# Substitutions in a minibinder against an ECF sigma factor

The target was an RNA polymerase sigma-70 factor (ECF subfamily) from Thalassotalea.

Target sequence: MEQAKIDLLVIEMQQGSEAAFKEIFDYFQPSLVRFSYKVCCNEQMAKDAVQNSWLKVTKSIGKLKDPRAFKSWLYQMVRWQSIDLVKKAANDPLEFTEQDASSVSQHTGVEEMQSSLLALINLLPEIDRQAIYLFYLEEMKIKEIATILSTPEGTIKSRLNRARNMLKVKIEQLGE

Starting minibinder: MSEEERRKRKKFMRLIILALQLEDLQFELSLTDYYDQDDPIYRRQVSSFRRGLEEEIEAIREEIRRL

Here is the predicted structure of the unmutated complex.
């Protein structure tokens, strides 16, 4: 979906269009759940955080001054909701948080390579992992990432550079 | 930076990106385990969607093998 179309749908959502909301929801929902999962590492929390975020979007969309900032604003809200649920779970130790049960290890060449690369990424600080994901997978600009992670642009640039260098060093040590 | 080091850095970053893309697709596939499958029409739609995800996963695996 082109950015110009997203901007128009956001304006229509601000005017109360349910059809525009449905198009925006259908477009963003899968990527928001994936992003929330990168933050909270729990499938059900990710679904809940994204649901909570959409409820807040419907109440707050009128406050958004620039429709072009909708994507970064939406992702920032998803991140906040994800962090809140993680904090809630940490304060209730009886609540079981299911780790990703879909990770049945298969020990072929590709699966072993993927597992090693993901393990290296998981050694990064949370902000660094999230910055790498947003920059390379979501192809976001540094300014958007800075908004989403509540972190200055210069810091995002330096964190991305440091993360790449650390990953390079680690993979060279593994002989890759 | 030498030309060999630049090529190595590009290959390495491509592998990182592919690993993350593969994880996203595998996560999306796992979400289909929770879709309602009692409705035969819905079940067929879910099966087609799953097959599409599995094809994308295999394409990425092939690209990783080639690197």
């Amino acid at each position: 979906m082109e950015q110009a179309k997203i901007d128009l749908l956001v304006i229509e959502m601000q005017q109360g269009s349910e059809a525009a909301f449905k198009e925006i929801f259908d477009y963003f929902q899968p990527s928001l759940v994936r992003f929330s999962y990168k933050v909270c590492c729990n499938e059900q929390m990710a679904k809940d955080a994204v649901q909570n975020s959409w409820l807040k979007v419907t109440k707050s969309i009128g406050k958004l001054k620039d429709p072009r900032a909708f994507k970064s604003w939406l992702y920032q809200m998803v991140r906040w909701q994800s962090i809140d649920l993680v904090k809630k779970a940490a304060n209730d130790p009886l609540e079981f948080t299911e780790q990703d049960a879909s990770s049945v290890s298969q020990h072929t060449g590709v699966e072993e390579m993927q597992s090693s690369l993901l393990a290296l990424i998981n050694l990064l600080p949370e902000i660094d992992r999230q910055a790498i994901y947003l920059f390379y997978l979501e192809e976001m600009k540094i300014k958007e990432i800075a908004t989403i992670l509540s972190t200055p642009e210069g810091t995002i640039k330096s964190r991305l550079n440091r993360a790449r260098n650390m990953l390079k060093v680690k993979i060279e040590q593994l002989g890759e | 930076m030498s030309e060999e080091e630049r090529r190595k850095r590009k290959k390495f970053m491509r592998l990182i990106i592919l690993a993350l893309q593969l994880e996203d697709l595998q996560f999306e596939l796992s979400l289909t385990d929770y879709y309602d499958q009692d409705d035969p029409i819905y079940r067929r739609q879910v099966s087609s969607f799953r097959r599409g995800l599995e094809e994308e996963i295999e394409a990425i695996r092939e690209e990783i093998r080639r690197l």

All structures and effects below were computed predictions, with nothing measured in a laboratory.

## I17D

I17D was expected to reduce affinity sharply relative to the parent, the best design so far. Binder I17, in the first helix, had rested against target Y136, but the variant could not be placed reliably. A short, charged side chain probably made a poor partner for that aromatic ring.

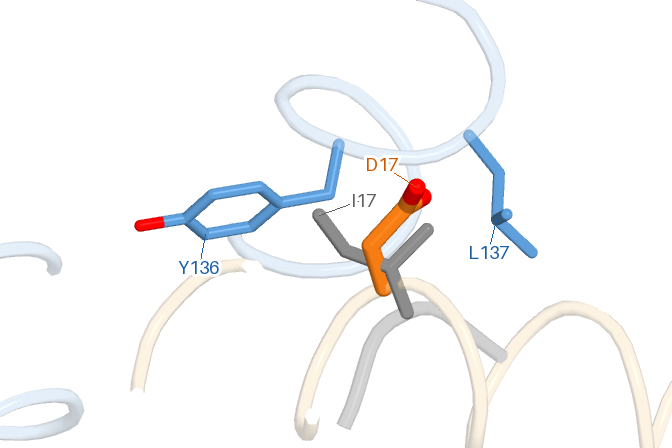
I17D beside target Y136 and L137, with the old side chain gray, the new one orange and target residues blue. Each close-up shows one of several predicted models, with close polar atoms joined by dashes; the text counts only contacts that most of the models share.

## L15F+Y34T

Lower affinity was expected for L15F+Y34T. Binder L15 had only grazed target L117 and E176, whereas F15 lay against M113 and L117. Binder T34 lost the tyrosine's faint contact with target E43 and K47. Nearby, binder I16 traded target L117 and I121 for Y136, suggesting that the added bulk disturbed a neighbor's fit, although neither substitution was isolated.

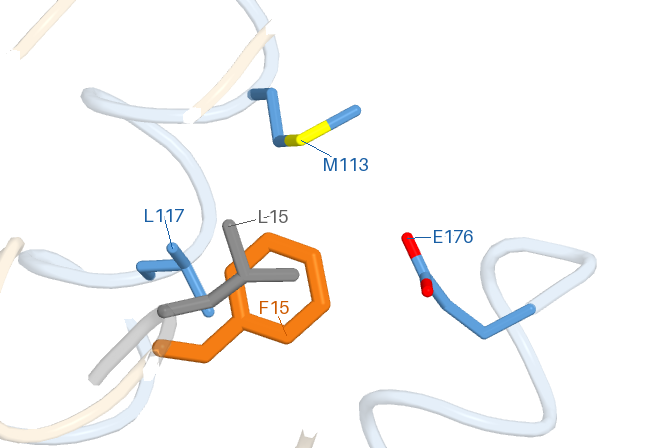
L15F with target M113, L117 and E176.

## M13W

M13W was expected to enhance affinity, and this variant became the parent. The methionine, in the first helix, had contacted target Y136 and R164. Tryptophan kept both and also reached I132 and L167. Its broad ring probably covered this largely nonpolar patch more fully, with the arginine offering a favorable partner for an aromatic face.

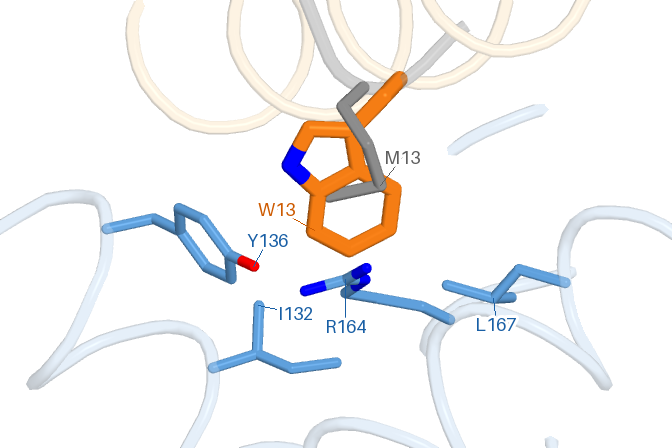
M13W with target I132, Y136, R164 and L167.

## W13L+Y34Q

W13L+Y34Q was expected to leave affinity about unchanged, so the parent stayed. Binder L13 kept target R164 but lost I132, Y136 and L167. Meanwhile, binder Q34 formed hydrogen bonds with target E43 and K47, which the tyrosine had hardly reached. The polar gain may have offset the lost packing, but the paired result could not establish that.

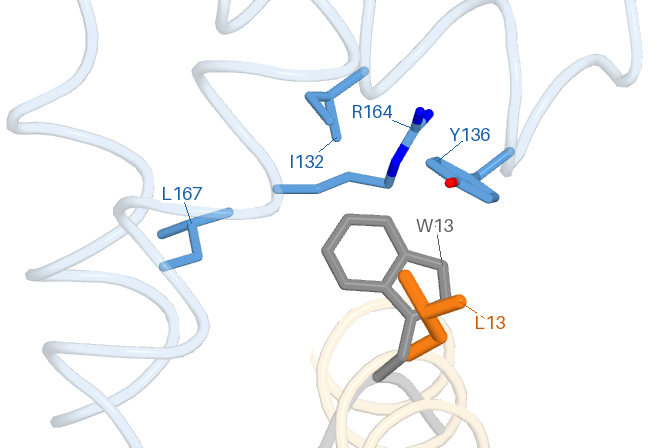
W13L with target I132, Y136, R164 and L167.

## I16Y

A large drop in affinity was expected from I16Y. Binder I16 had nestled against target L117 and I121, and with tyrosine the model found no dependable binding arrangement. This aliphatic surface probably had little room for a long, rigid ring with a polar tip.

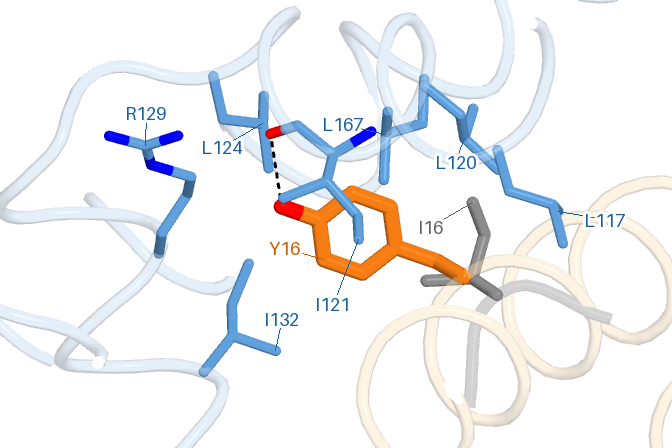
I16Y amid target residues including L117, I121, I132 and L167.

## W13D

W13D was expected to reduce affinity greatly. The aspartate made a hydrogen bond to target Y136 and a salt bridge with R164, but gave up the tryptophan's contacts with I132 and L167. Binder I16 also slipped away from target L117 and I121. New polar bonds apparently could not make up for placing a charge where methionine, tryptophan and leucine had offered nonpolar surface.

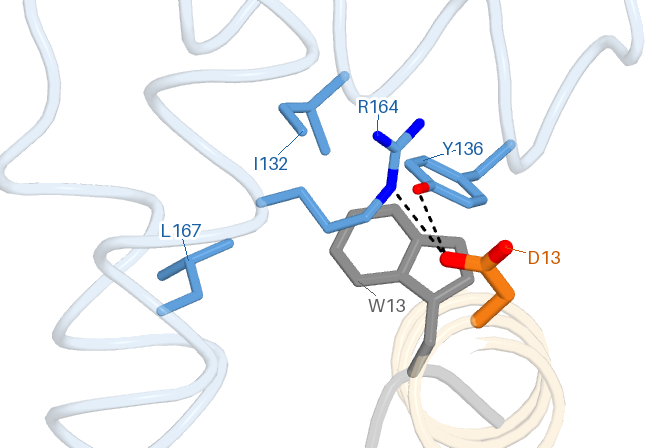
W13D with target I132, Y136, R164 and L167.

## E23F+D24N

For E23F+D24N, affinity was expected to fall steeply. In the parent, binder E23 formed a salt bridge with target K38 and touched L118, while binder D24 paired with target R34 and K38 and hydrogen-bonded to Y133. The variant's placement was uncertain. Removing both negative charges opposite this basic patch was a likely cause, though their separate importance remained unknown.

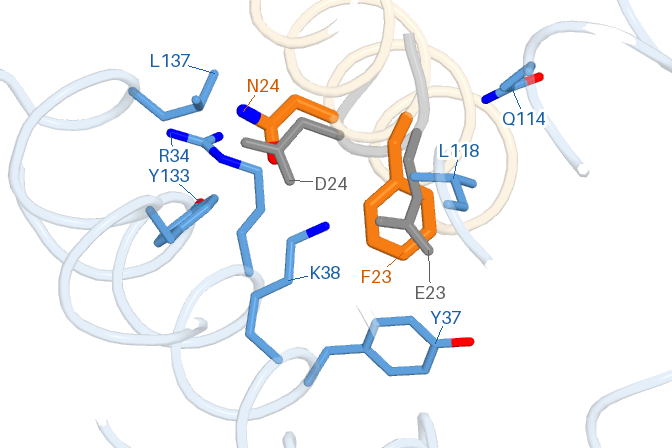
E23F+D24N laid onto the parent's pose, near target R34, K38, L118 and Y133.

## L20W+L22Y

L20W+L22Y was expected to weaken binding substantially. Binder L20 had sat against target I121 and L137, and binder L22 against target Q114. With both leucines enlarged to aromatics, no trustworthy complex emerged. Crowding was a plausible explanation, but either substitution could have been responsible.

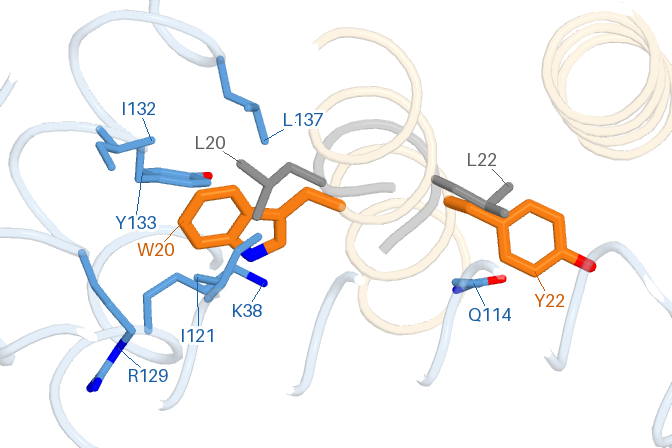
L20W+L22Y near target Q114, I121, Y133 and L137.

## F12Y

With F12Y, expected affinity was essentially the same, and the parent was retained. The tyrosine preserved the phenylalanine's contact with target I171 and added E172, while binder I16 lost touch with target L117. The site appeared to accept an extra hydroxyl on the ring without rewarding it.

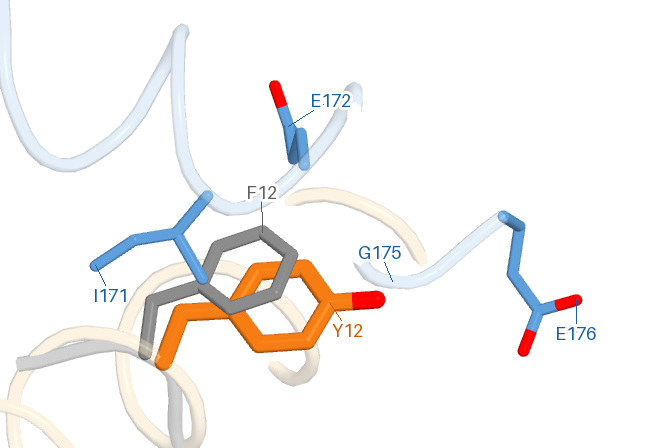
F12Y with target I171, E172, G175 and E176.

## L15H

L15H was expected to reduce affinity severely. Binder L15 had only brushed target L117, yet the histidine variant could not be positioned with any certainty. Such a marginal contact did not explain so large an effect, although a polar ring may have been a poor neighbor for the target leucine.

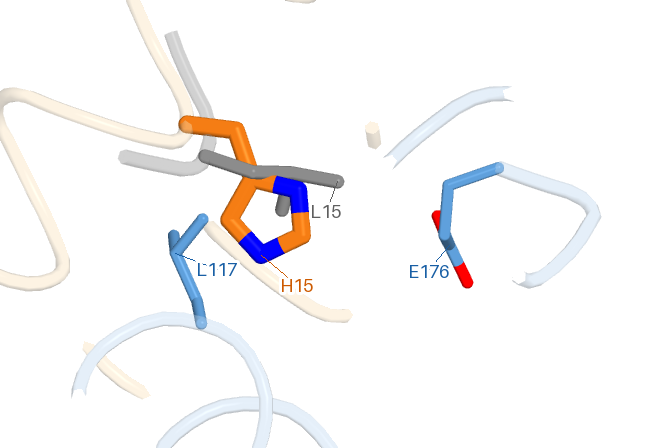
L15H with target L117 and E176.

## R61N

Much lower affinity was expected for R61N. Binder R61, in the second helix, had leaned on target V110 and formed a salt bridge with E111. The shorter, neutral asparagine scarcely reached V110 and lost the bridge, while binder W13 lost contact with target Y136. Arginine's length, its charge or both probably helped seat the binder.

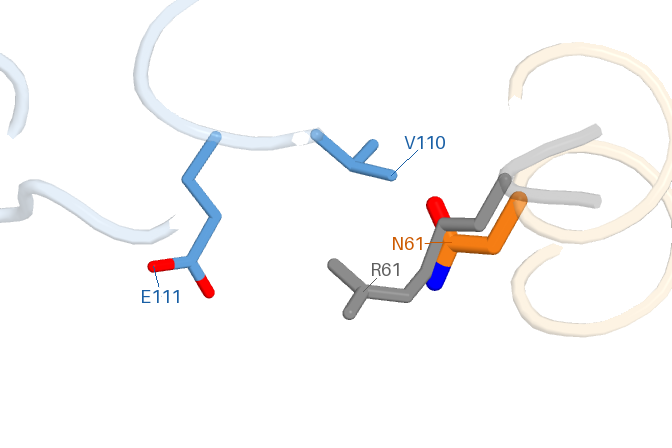
R61N with target V110 and E111.

## D24F+F27N

D24F+F27N was expected to cause a major loss of affinity, and its binding mode was unresolved. It removed binder D24's bonds to target R34, K38 and Y133, along with the ring of binder F27, which had spanned target V33, R34, Y37 and E43. Both sites plausibly suffered, with a nonpolar ring now facing positive charges and a small amide replacing broad packing.

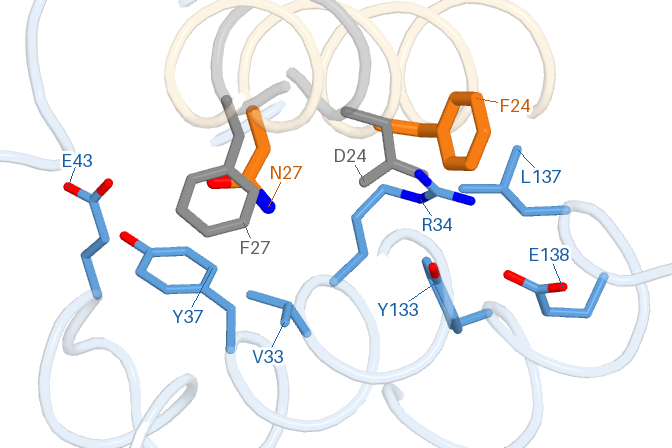
D24F+F27N near target V33, R34, Y37, E43 and Y133.

## D24E+Y34A

Affinity was expected to decline with D24E+Y34A. Binder E24 kept the salt bridge to target R34 and newly touched L137, but lost aspartate's bridge to K38 and hydrogen bond to Y133. Binder A34 gave up the tyrosine's slight contact with target E43 and K47. Keeping the charge may have been insufficient when the side chain grew longer, though the alanine could also have contributed.

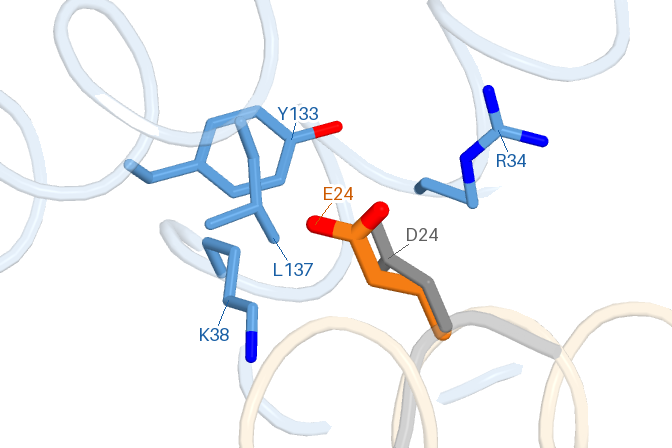
D24E with target R34, K38, Y133 and L137.

## A19D+F27M

A19D+F27M was expected to reduce affinity drastically, and it yielded no reliable complex. Binder A19 had fitted against target Q114 and L117, where aspartate would probably have pressed a charge against the leucine. Methionine at binder position 27 stayed nonpolar but lacked the flat ring that had covered target V33, R34, Y37 and E43. The two effects could not be separated.

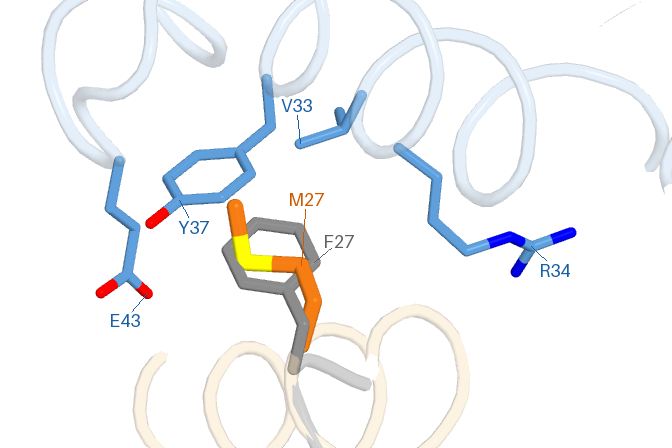
F27M with target V33, R34, Y37 and E43.

## K10E+L31Q

Enhanced affinity was expected for K10E+L31Q, which became the parent with W13 carried along. Binder L31 had simply rested against target E43, whereas Q31 hydrogen-bonded to both E43 and K47. An amide can both donate and accept hydrogen bonds, which suited this oppositely charged pair. Binder position 10 had no persistent target contact before or after, but an indirect benefit from its charge reversal remained possible.

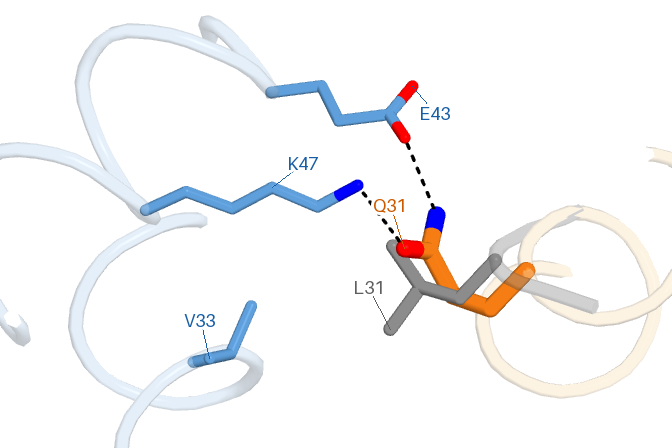
L31Q with target V33, E43 and K47.

## I17F+A19Y

I17F+A19Y was expected to reduce affinity by a wide margin. Binder I17 had met target Y136, and binder A19 had tucked against target Q114 and L117. The variant's position on the target could not be settled. Replacing a tiny alanine with tyrosine could have forced the helices apart, although the phenylalanine might also have fitted badly.

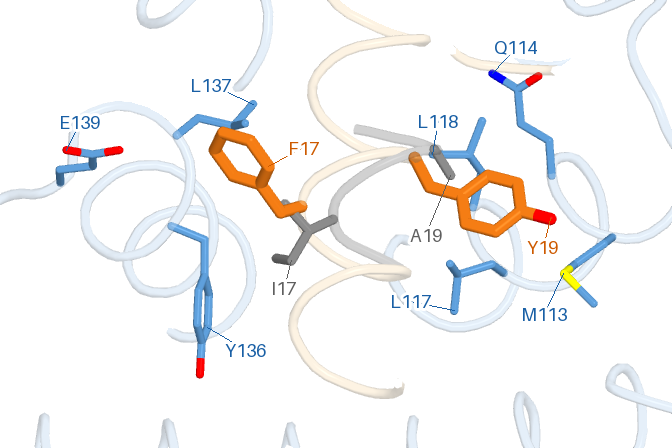
I17F+A19Y near target Q114, L117, Y136 and L137.

## I16L+E28Y

I16L+E28Y was expected to lower affinity. Binder L16 touched target L117 and I121, as isoleucine had. Binder Y28 lay against target P30 and R34, replacing glutamate's salt bridge with R34, and binder D24 lost its bridge to target K38. Weaker charge pairing offered a likely explanation, though the altered shape at position 16 could have mattered too.

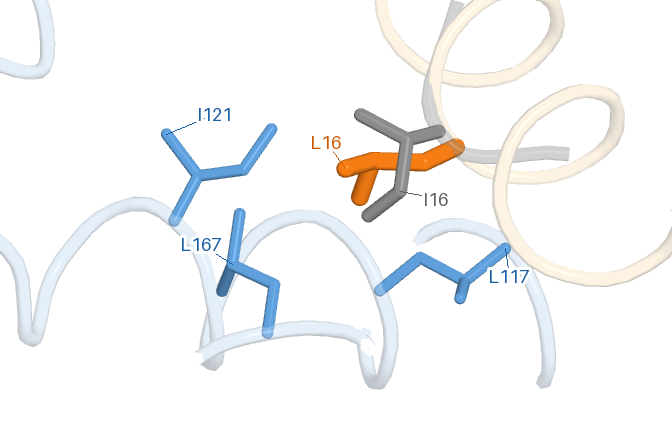
I16L with target L117, I121 and L167.

## R9D+I64M

R9D+I64M was expected to enhance affinity, and both substitutions were kept. Binder D9 contacted target K168 as the arginine had, but now brought an opposite charge, although no salt bridge appeared. In the second helix, binder M64 retained isoleucine's contacts with target V110 and M113 and extended to Q114. Binder L15 also gained contact with target M113. Reduced repulsion and methionine's flexible reach were both plausible contributors.

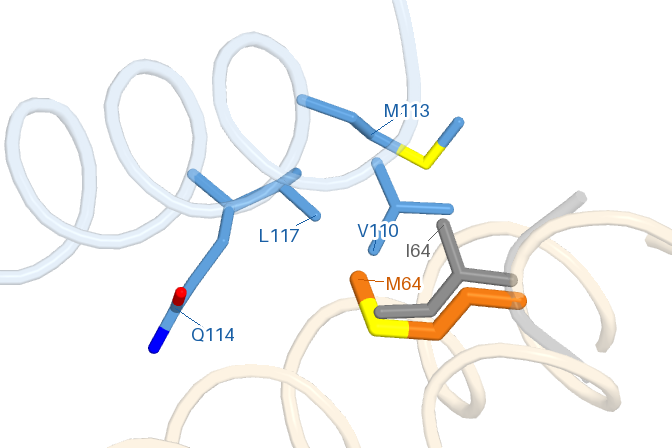
I64M with target V110, M113, Q114 and L117.

## The resulting design

The best design overall carried R9D+K10E+M13W+L31Q+I64M. Its interface was modelled with confidence, and its expected affinity was far higher than that of the starting minibinder.

Final sequence: MSEEERRKDEKFWRLIILALQLEDLQFELSQTDYYDQDDPIYRRQVSSFRRGLEEEIEAIREEMRRL

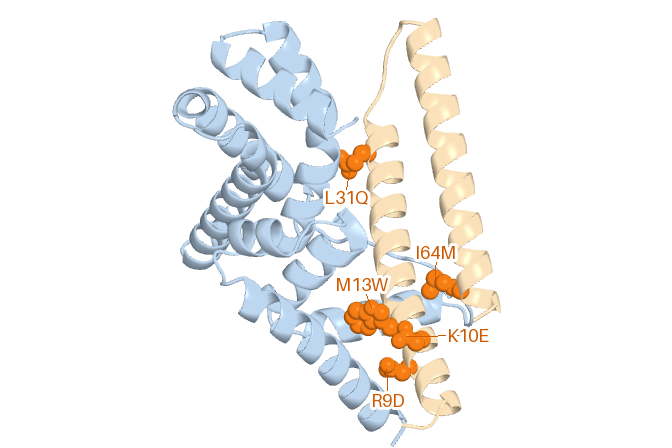
The final complex, with the target pale blue, the binder pale orange and side chains that differ from the start shown as orange spheres.

## What the predictions favored

The predictions favored a nonpolar face on the binder's first helix, with side chains sized to their sites. Binder W13, the only substitution shown to help on its own, covered target I132, Y136, R164 and L167. Binder I16 and L20 met target L117, I121 and L137, binder I17 met target Y136, and the small binder A19 fitted beside target Q114 and L117. Either phenylalanine or tyrosine served at binder position 12, against target I171.

Farther along, the favored designs kept acids at binder positions 23, 24 and 28, facing target R34 and K38, with aspartate at 24. They also kept binder F27 over target V33 and Y37, and gained binder Q31 between target E43 and K47. On the second helix, long side chains, R61 and M64, lay against target V110. The support for Q31, M64 and the acidic D9 and E10 came only from paired substitutions.

The clearest choices to avoid in the binder were aspartate at 13 or 17, histidine at 15, tyrosine at 16 and asparagine at 61. Paired variants also argued against bulky rings at 19, 20 and 22, removing the acids at 23, 24 and 28, and replacing F27. New contacts alone did not ensure higher predicted affinity, particularly when existing packing or salt bridges were lost.